The binder covered a largely helical surface of an Ead/Ea22-like family protein from Enterobacteriaceae. This surface was rich in leucines, dotted with charged side chains and bordered by a tryptophan-bearing loop. The 80-residue minibinder met it mainly with its first and fourth helices and a loop of its own.

Target sequence: MSNINKQALNQEKIEWLNKLADMEYCKSNPGHWLMSLKDTNMLAKLALRSVALLDELEAAEKKAVEMPTFDGYVPHVARELQAAFRIACDNAGINVTAAGKGE

Starting binder: MSLKLKKEMKRVKKLLESILERYAKAEGLKSIDEFMEAVKNGKLDNAFSNYIFPGMSKEKAKEILKAMILQAYKFIKAAQ

Folding the sequences together gives this model.
């Protein structure tokens, strides 16, 4: 699927969408094609939000940390700490790679 | 990805789907995919030409409307 994850909006278009996200600007538009004024405003707001969310997704996908070994602990404690570390990373949206192994 | 990010993406996806599905149906189309094809192939261009933004040419307005719809479509596909 080409371009599914790429943004459709450049900076110029984002500036125009910020104007459409302002309802007073939308009210000044006399000719709405098939969309209501409210829907045009909402679509602009959501499209702008989608840009930020895709940027966050891309950043999260690039994050990775290596699983710590916890060498200062006996093996069963080290394993428990690694499990807690994985849970914390999952909650933070951080990918965890195995120590000394590939992903 | 964080649970917060996953939840927000799902929320925005559902809202965008609701809007695009409604206008696809209004155009007699059966899906958002068909709506997007109509946008891309110029089938809706006359409707876009009636939409006037202060300070913007008609050609720019058409460009902005199409880009907004394309961004929504790409997000919907990326979110699911």

All structures and binding outcomes described here were computed, not measured. Throughout, mutated residues belong to the binder, and the partners they touch belong to the target.

## Round 1

The first variant carried leucine in place of Glu8, alanine in place of Val12, aspartate in place of Tyr51 and isoleucine in place of Met68. Glu8 had formed a salt bridge with target Arg49, while Val12 touched Leu53, Tyr51 touched His32 and Trp33, and Met68 touched Leu17, Leu43 and Ala44.

With these mutations, the binder was predicted to bind more loosely, so the start remained the working design. The salt bridge vanished, Ile68 missed Ala44, and Ala12 and Asp51 only grazed the target, suggesting a cumulative loss.

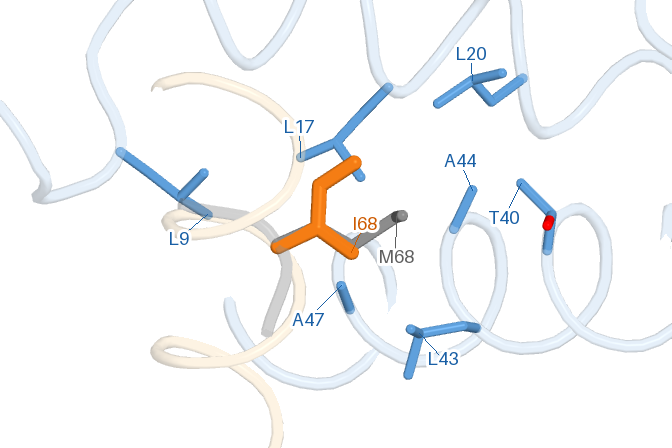
Isoleucine (orange) in place of Met68 (gray), with target residues including Leu17, Leu43 and Ala44 (blue). Throughout, dashed lines are the polar contacts of just the one model drawn; the text goes by what most predictions agree on, which may be fewer bonds.

## Round 2

This round put isoleucine in place of Val12, alanine in place of Leu16, glutamine in place of Lys60 and methionine in place of Leu65. The originals had contacted target Leu53, Leu46, Glu12 and Trp33, respectively.

Predicted affinity came out about even with the working design, which was kept. Ile12 reached Leu46 as Ala16 withdrew, perhaps compensating. Gln60 hydrogen-bonded to Glu12, and Met65 shifted to Thr40.

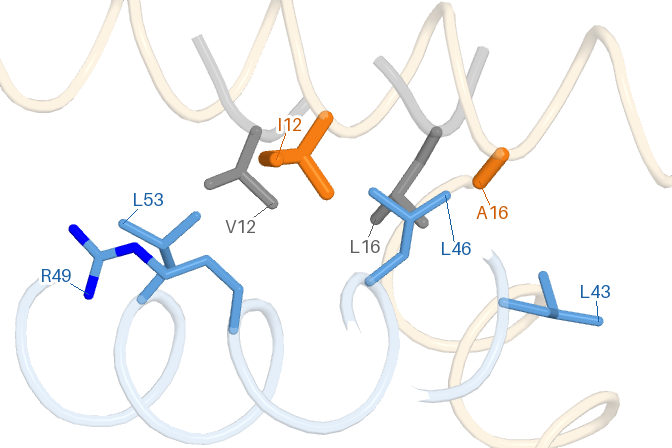
Isoleucine in place of Val12 and alanine in place of Leu16, beside target Leu46 and Leu53.

## Round 3

Glutamate went in place of Leu5, valine in place of Met9 and threonine in place of Phe53. The first two had rested on target Leu57, and Phe53 on Leu20, Tyr25 and Asn29.

The mutations made little difference to predicted binding and were dropped. Val9 kept its partners and Thr53 still met Tyr25 and Asn29, which may explain the tolerance, although Glu5 faced the like charge of target Glu56.

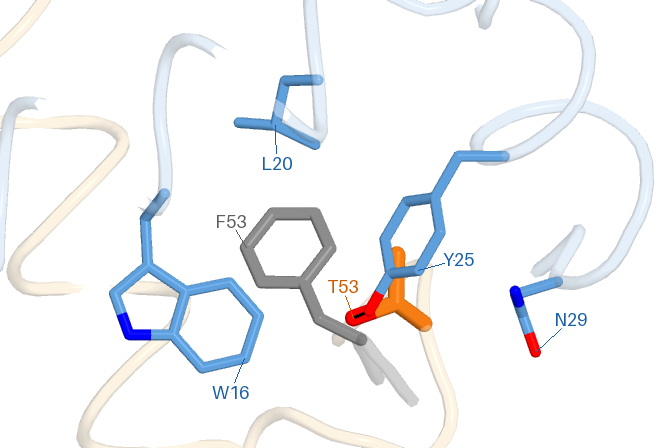
Threonine in place of Phe53, near target Leu20, Tyr25 and Asn29.

## Round 4

Next came asparagine in place of Met1, tyrosine in place of Glu63 and leucine in place of Gln71. Met1 had touched target Leu57, Glu63 had paired with Lys13, and Gln71 had hydrogen-bonded to Gln7, Ser50 and the Ala8 backbone.

Modeling suggested that the binder lost affinity. Leu71, lacking an amide, kept only its packing against Ala47. The missing hydrogen bonds plausibly mattered, though the Lys13 salt bridge and Leu57 contact also went.

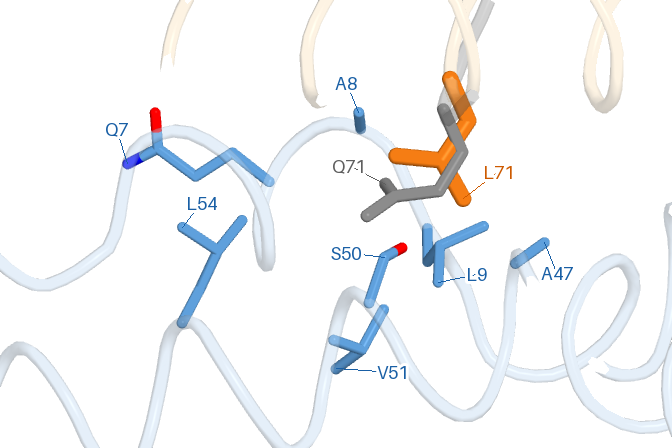
Leucine in place of Gln71, near target Gln7, Ala47 and Ser50.

## Round 5

This variant had glutamine in place of Lys60, valine in place of Ile64 and leucine in place of Phe75, all on the fourth helix. Lys60 had paired with target Glu12, Ile64 had touched Lys13 and Trp16, and Phe75 had covered Ser50, Leu53 and Leu54.

Following these mutations, the binder was expected to bind more tightly, and it became the working design. Gln60 hydrogen-bonded to Glu12, Val64 kept Trp16, and Leu75 kept Ser50 and Leu54. Smaller side chains may have seated the helix better, but no single mutation could be credited.

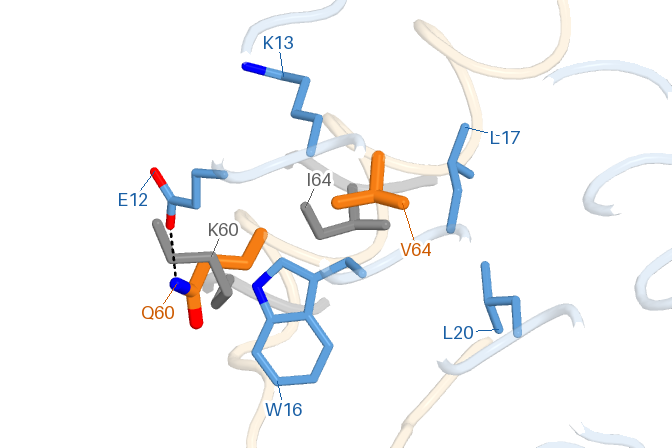
Valine in place of Ile64 and glutamine in place of Lys60, beside target Glu12, Lys13 and Trp16.

## Round 6

Serine went in place of Asn50, aspartate in place of Glu63 and isoleucine in place of Val64. Asn50 and Glu63 had brushed target His32 and Lys13, respectively, while Val64 lay against Trp16.

Once altered, the binder was predicted to hold the target more loosely. Ile64 regained Lys13 and the other two stayed marginal, so the contacts offered no clear explanation.

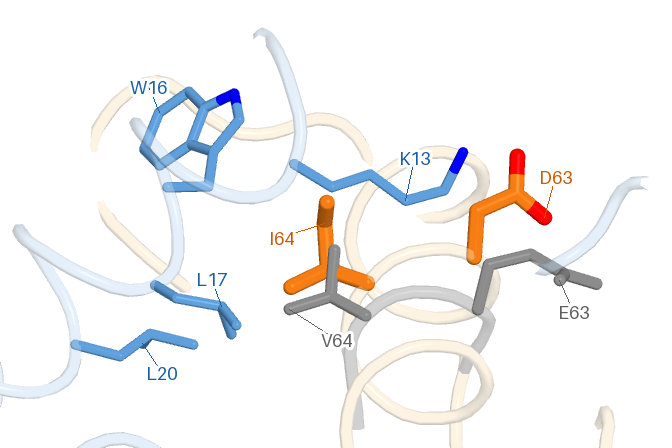
Isoleucine in place of Val64 and aspartate in place of Glu63, beside target Lys13 and Trp16.

## Round 7

This round put leucine in place of Ala67, phenylalanine in place of Gln71 and valine in place of Ala78. Ala67 had met target Leu9 and Lys13, Gln71 had hydrogen-bonded to Ser50, and Ala78 had skimmed Leu54.

Computed affinity came out far behind the working design. Phe71 lost the hydrogen bond, Leu67 lost Leu9, and Val78 took over Leu54 from binder Leu75. Added bulk may have compounded the loss of a polar anchor.

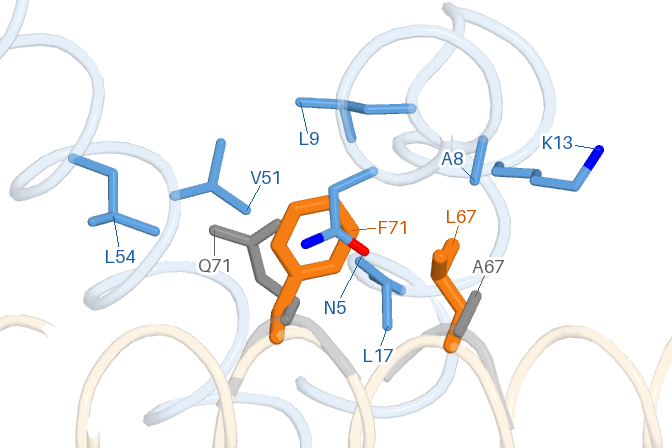
Phenylalanine in place of Gln71 and leucine in place of Ala67, near target Leu9, Lys13 and Val51.

## Round 8

Arginine went in place of Phe48, glutamate in place of Pro54 and glutamine in place of Ala72. Phe48 had leaned on target Trp33 and Pro54 on Tyr25 and Ser28, while Ala72 just reached Leu43.

The mutations greatly impaired predicted binding. Glu54 and Gln72 made backbone-mediated hydrogen bonds, but Arg48 scarcely met Trp33. Losing aromatic packing, or crowding a polar group against Leu43, may have been costly.

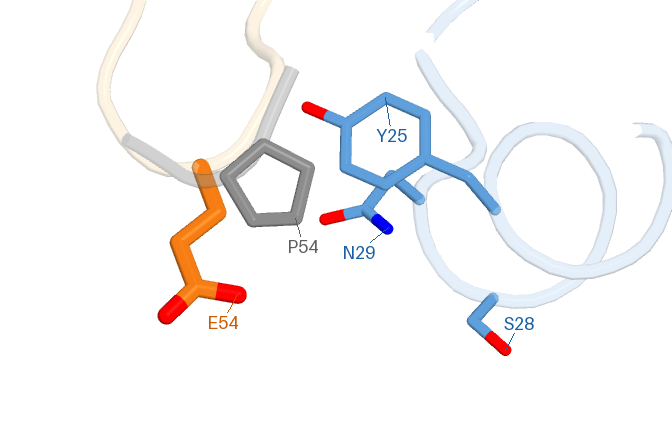
Glutamate in place of Pro54, beside target Tyr25, Ser28 and Asn29.

## Round 9

The variant carried isoleucine in place of Ala47, leucine in place of Gly55, tyrosine in place of Met68 and aspartate in place of Ile69. The first two had grazed target Trp33 and Trp16, respectively. Met68 had nestled among Leu17, Leu43 and Ala44, and Ile69 against Trp33.

Modeling suggested a large loss of affinity and gave no reliable binding arrangement. New contacts could not be assigned, although bulk and charge plausibly disrupted this hydrophobic patch.

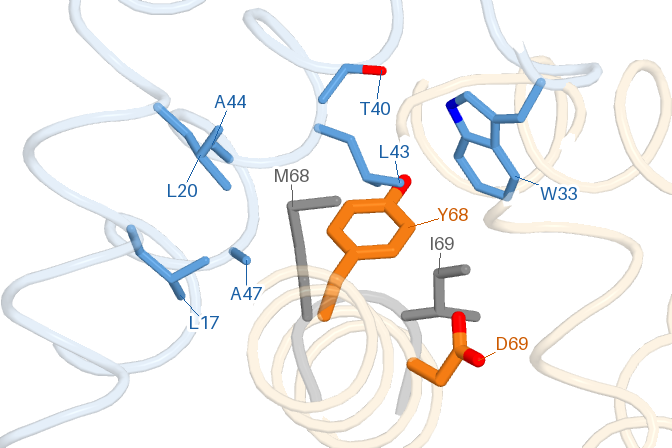
Tyrosine in place of Met68 and aspartate in place of Ile69, overlaid on the working design's pose near target Leu17, Trp33 and Leu43.

## Round 10

Proline went in place of Met1 and Ile52, and lysine in place of Leu15 and Asn50. Met1 had lacked a stable partner, Ile52 had made a backbone hydrogen bond to target Asn29, Leu15 had touched Leu46, and Asn50 had brushed Gly31 and His32.

After these mutations, the binder was expected to bind more tightly, and it became the working design. Pro1 met Leu57 and Lys15 kept Leu46, while Lys50 and Pro52 made little contact. Binder Tyr51 now bonded to Asn29, and binder Phe53 reached Trp33 and Thr40. Proline may have stiffened the loop favorably, though its effect was not isolated.

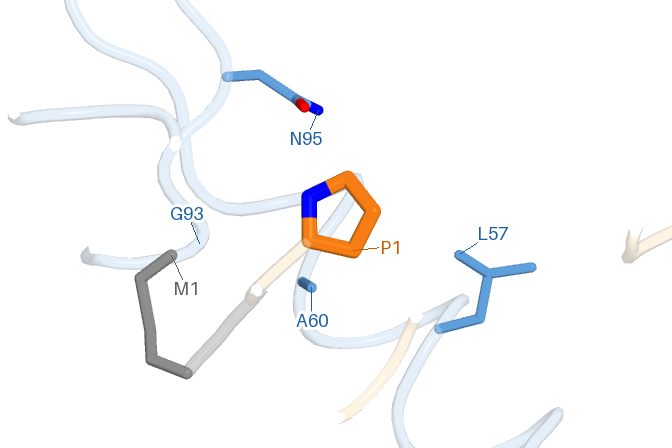
Proline in place of Met1 near target Leu57, with the earlier binder overlaid on the variant's pose.

## Round 11

This round put leucine in place of Tyr51 and Ile69, and valine in place of Pro54 and Leu75. In that order, their partners had included target His32, Trp33, Tyr25 and Leu54.

With these changes, the binder was predicted to bind more loosely. Leu69 kept Trp33 and Val54 its backbone bond to Tyr25, but Leu51 and Val75 made only glancing contacts, perhaps because they were too short.

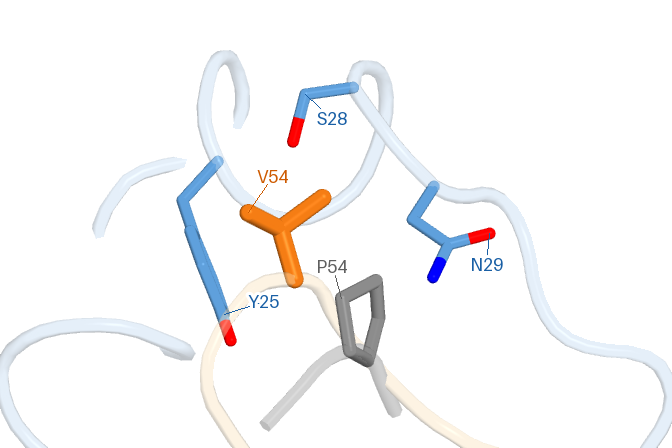
Valine in place of Pro54, beside target Tyr25, Ser28 and Asn29.

## Round 12

Next came isoleucine in place of Pro52, valine in place of Glu63, glycine in place of Ala72 and glutamate in place of Lys74. Only Lys74, against target Leu54, had made substantial contact.

Predicted affinity fell far behind the working design. Val63 met Lys13, but Glu74 nearly left Leu54, and binder Tyr51 lost Asn29 and His32. A looser loop and a glycine-weakened helix were possible causes.

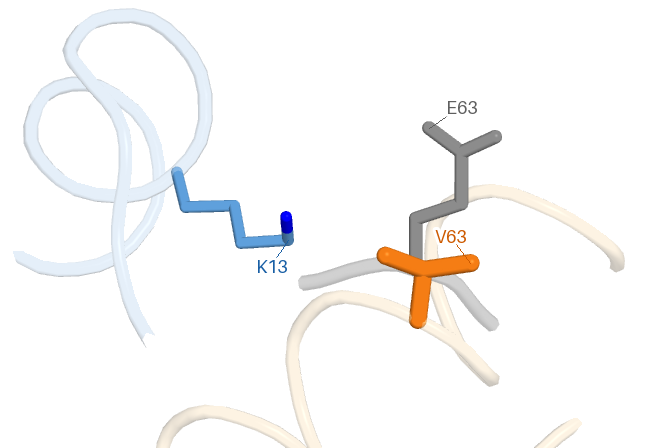
Valine in place of Glu63, beside target Lys13.

## Round 13

Methionine went in place of Leu5, and tyrosine in place of Ile19 and Glu27. Leu5 had touched target Leu53, Glu56 and Leu57, Ile19 had touched Asp39 and Met42, and Glu27 had touched Leu34.

The mutations impaired modeled binding. Met5 lost Leu53, Tyr27 kept Leu34, and Tyr19 added Leu43 and Leu46. The larger rings may have displaced neighbors, since binder Tyr23 lost its bond to the Ser36 backbone.

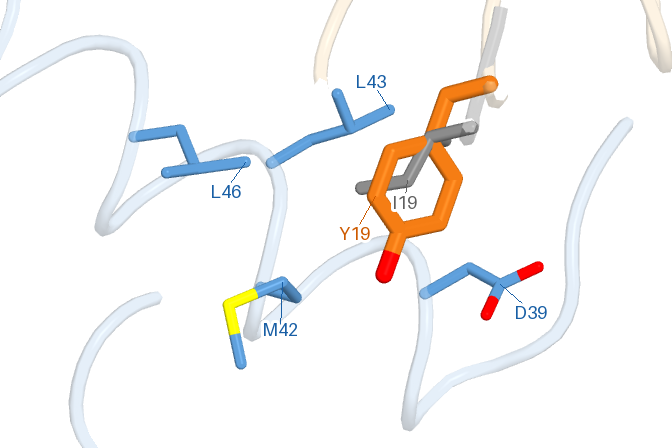
Tyrosine in place of Ile19, among target Asp39, Met42, Leu43 and Leu46.

## Round 14

This variant had alanine in place of Pro1, tyrosine in place of Lys15, and valine in place of Met9 and Pro52. Pro1 and Met9 had met target Leu57, Lys15 had met Leu46, and Pro52 had skimmed Asn29.

Modeling suggested a sharp loss of affinity. Ala1 disengaged, and Tyr15 reached Met42 as binder Ile19 lost it. Val9 kept its contacts and had been tolerated before, so the tyrosine or the missing prolines seemed likelier causes.

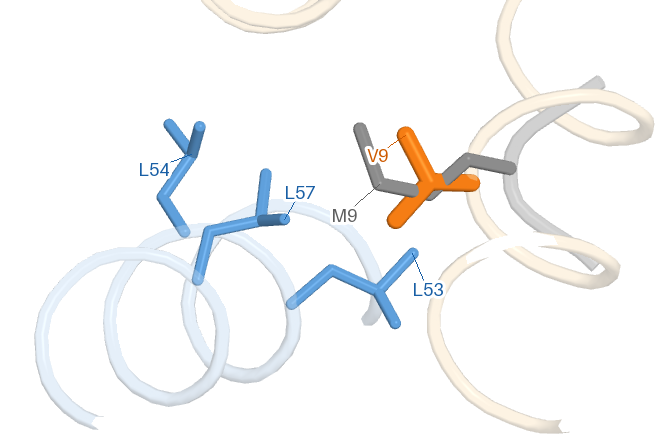
Valine in place of Met9, beside target Leu53, Leu54 and Leu57.

## Round 15

Leucine went in place of Glu27, lysine in place of Pro54 and phenylalanine in place of Leu75. Their partners had included target Leu34, Tyr25 and Leu54, respectively.

Afterward, the binder was expected to bind about as tightly as the working design, which was kept. Leu27 held Leu34, Phe75 added Leu53, and Lys54 lost its packing but preserved the backbone bond to Tyr25. Proline's packing was apparently dispensable or compensated.

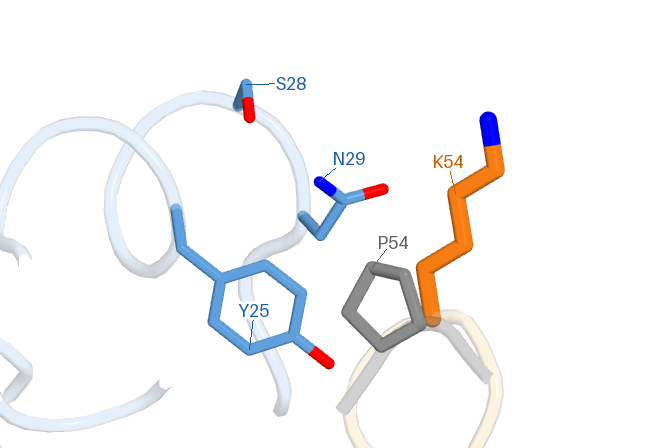
Lysine in place of Pro54, beside target Tyr25, Ser28 and Asn29.

## Round 16

This round put lysine in place of Arg22, alanine in place of Ser49, aspartate in place of Tyr51 and isoleucine in place of Pro52. Arg22 had paired with target Asp39, and Tyr51 had lain on Gly31 and His32. The others had made little or no contact.

So modified, the binder was predicted to bind more loosely. Lys22 kept the salt bridge, but Asp51 moved to Trp33, Ile52 bonded to Asn29, and binder Phe53 lost Trp33, Leu37 and Thr40. Rearrangement of the loop was the likely cost.

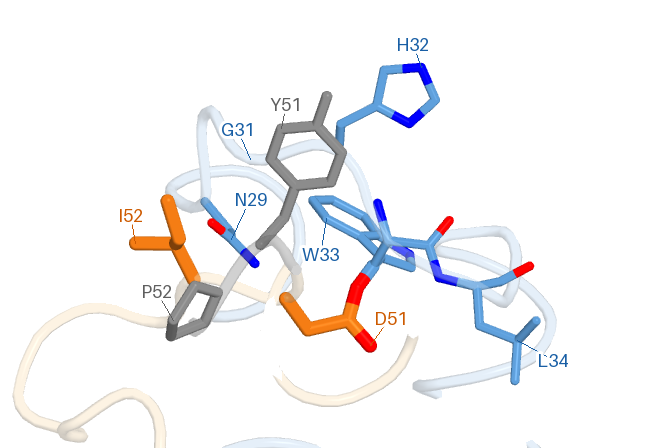
Aspartate in place of Tyr51 and isoleucine in place of Pro52, near target Asn29, His32 and Trp33.

## Round 17

Aspartate went in place of Glu27, arginine in place of Phe48 and alanine in place of Pro54. They had rested against target Leu34, Trp33 and Tyr25, respectively.

Computed affinity came out behind the working design. Ala54 kept its backbone bond, but neither Asp27 nor Arg48 held a stable contact. As in round 8, arginine seemed a poor substitute for the ring beside Trp33.

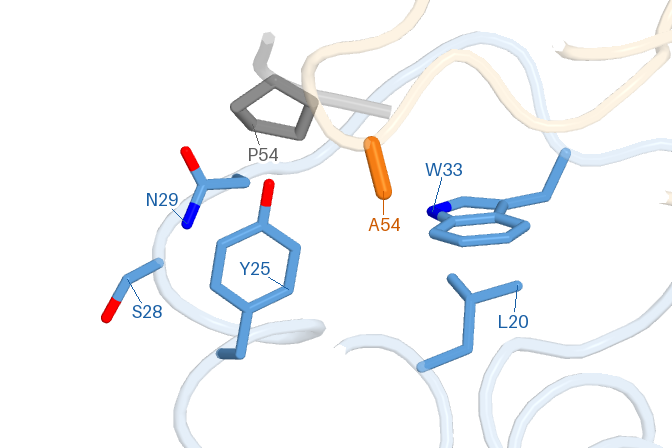
Alanine in place of Pro54, near target Tyr25, Ser28 and Asn29.

## Round 18

The variant carried leucine in place of Lys15, aspartate in place of Ile19, threonine in place of Pro54 and valine in place of Leu65. Their partners had included target Leu46, Asp39, Tyr25 and Trp33, respectively.

The mutations severely impaired predicted binding. Leu15 and Thr54 stayed engaged, but Val65 lost Trp33, Asp19 lost its packing, and binder Tyr23 lost its hydrogen bonds. Repulsion between Asp19 and target Asp39 may have contributed.

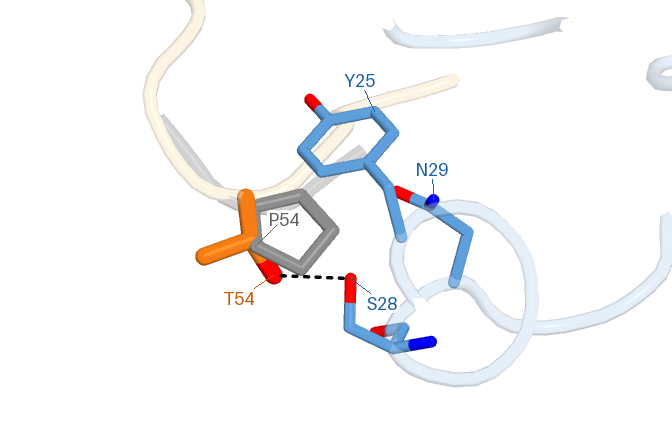
Threonine in place of Pro54, beside target Tyr25, Ser28 and Asn29.

## The resulting design

The best design was that of round 10, which also carried the mutations of round 5. It was predicted to bind far better than the start.

Final binder: PSLKLKKEMKRVKKKLESILERYAKAEGLKSIDEFMEAVKNGKLDNAFSKYPFPGMSKEQAKEVLKAMILQAYKLIKAAQ

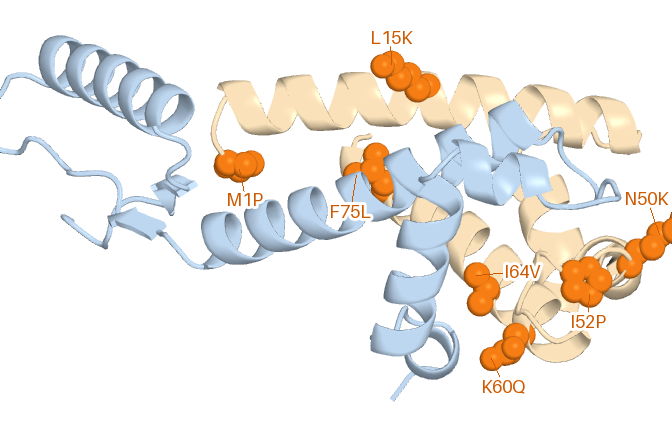
The final complex, with the target pale blue, the binder pale orange and side chains that differ from the start as orange spheres.

Because mutations came in groups, individual preferences remained inferences. The predictions favored a hydrophobic center, with binder Met68 against target Leu17 and Leu43, and binder Phe48, Leu65 and Ile69 around target Trp33. Along the fourth helix, they favored glutamine at 71 for hydrogen bonding to target Ser50, valine at 64 alongside glutamine at 60, and leucine or phenylalanine at 75.

In the binder's loop, the favored combination was Tyr51, Pro52 and Phe53, followed by a backbone bond from position 54 to target Tyr25. The favored first helix laid nonpolar side chains along target Leu46, Leu53 and Leu57, and set its own Ile19, Arg22 and Tyr23 around target Asp39.

The predictions disfavored variants with charge at binder positions 19, 48, 51 or 69, a hydrophobic replacement for Gln71, extra bulk at 19, 67, 68 or 72, or the removal of Pro52.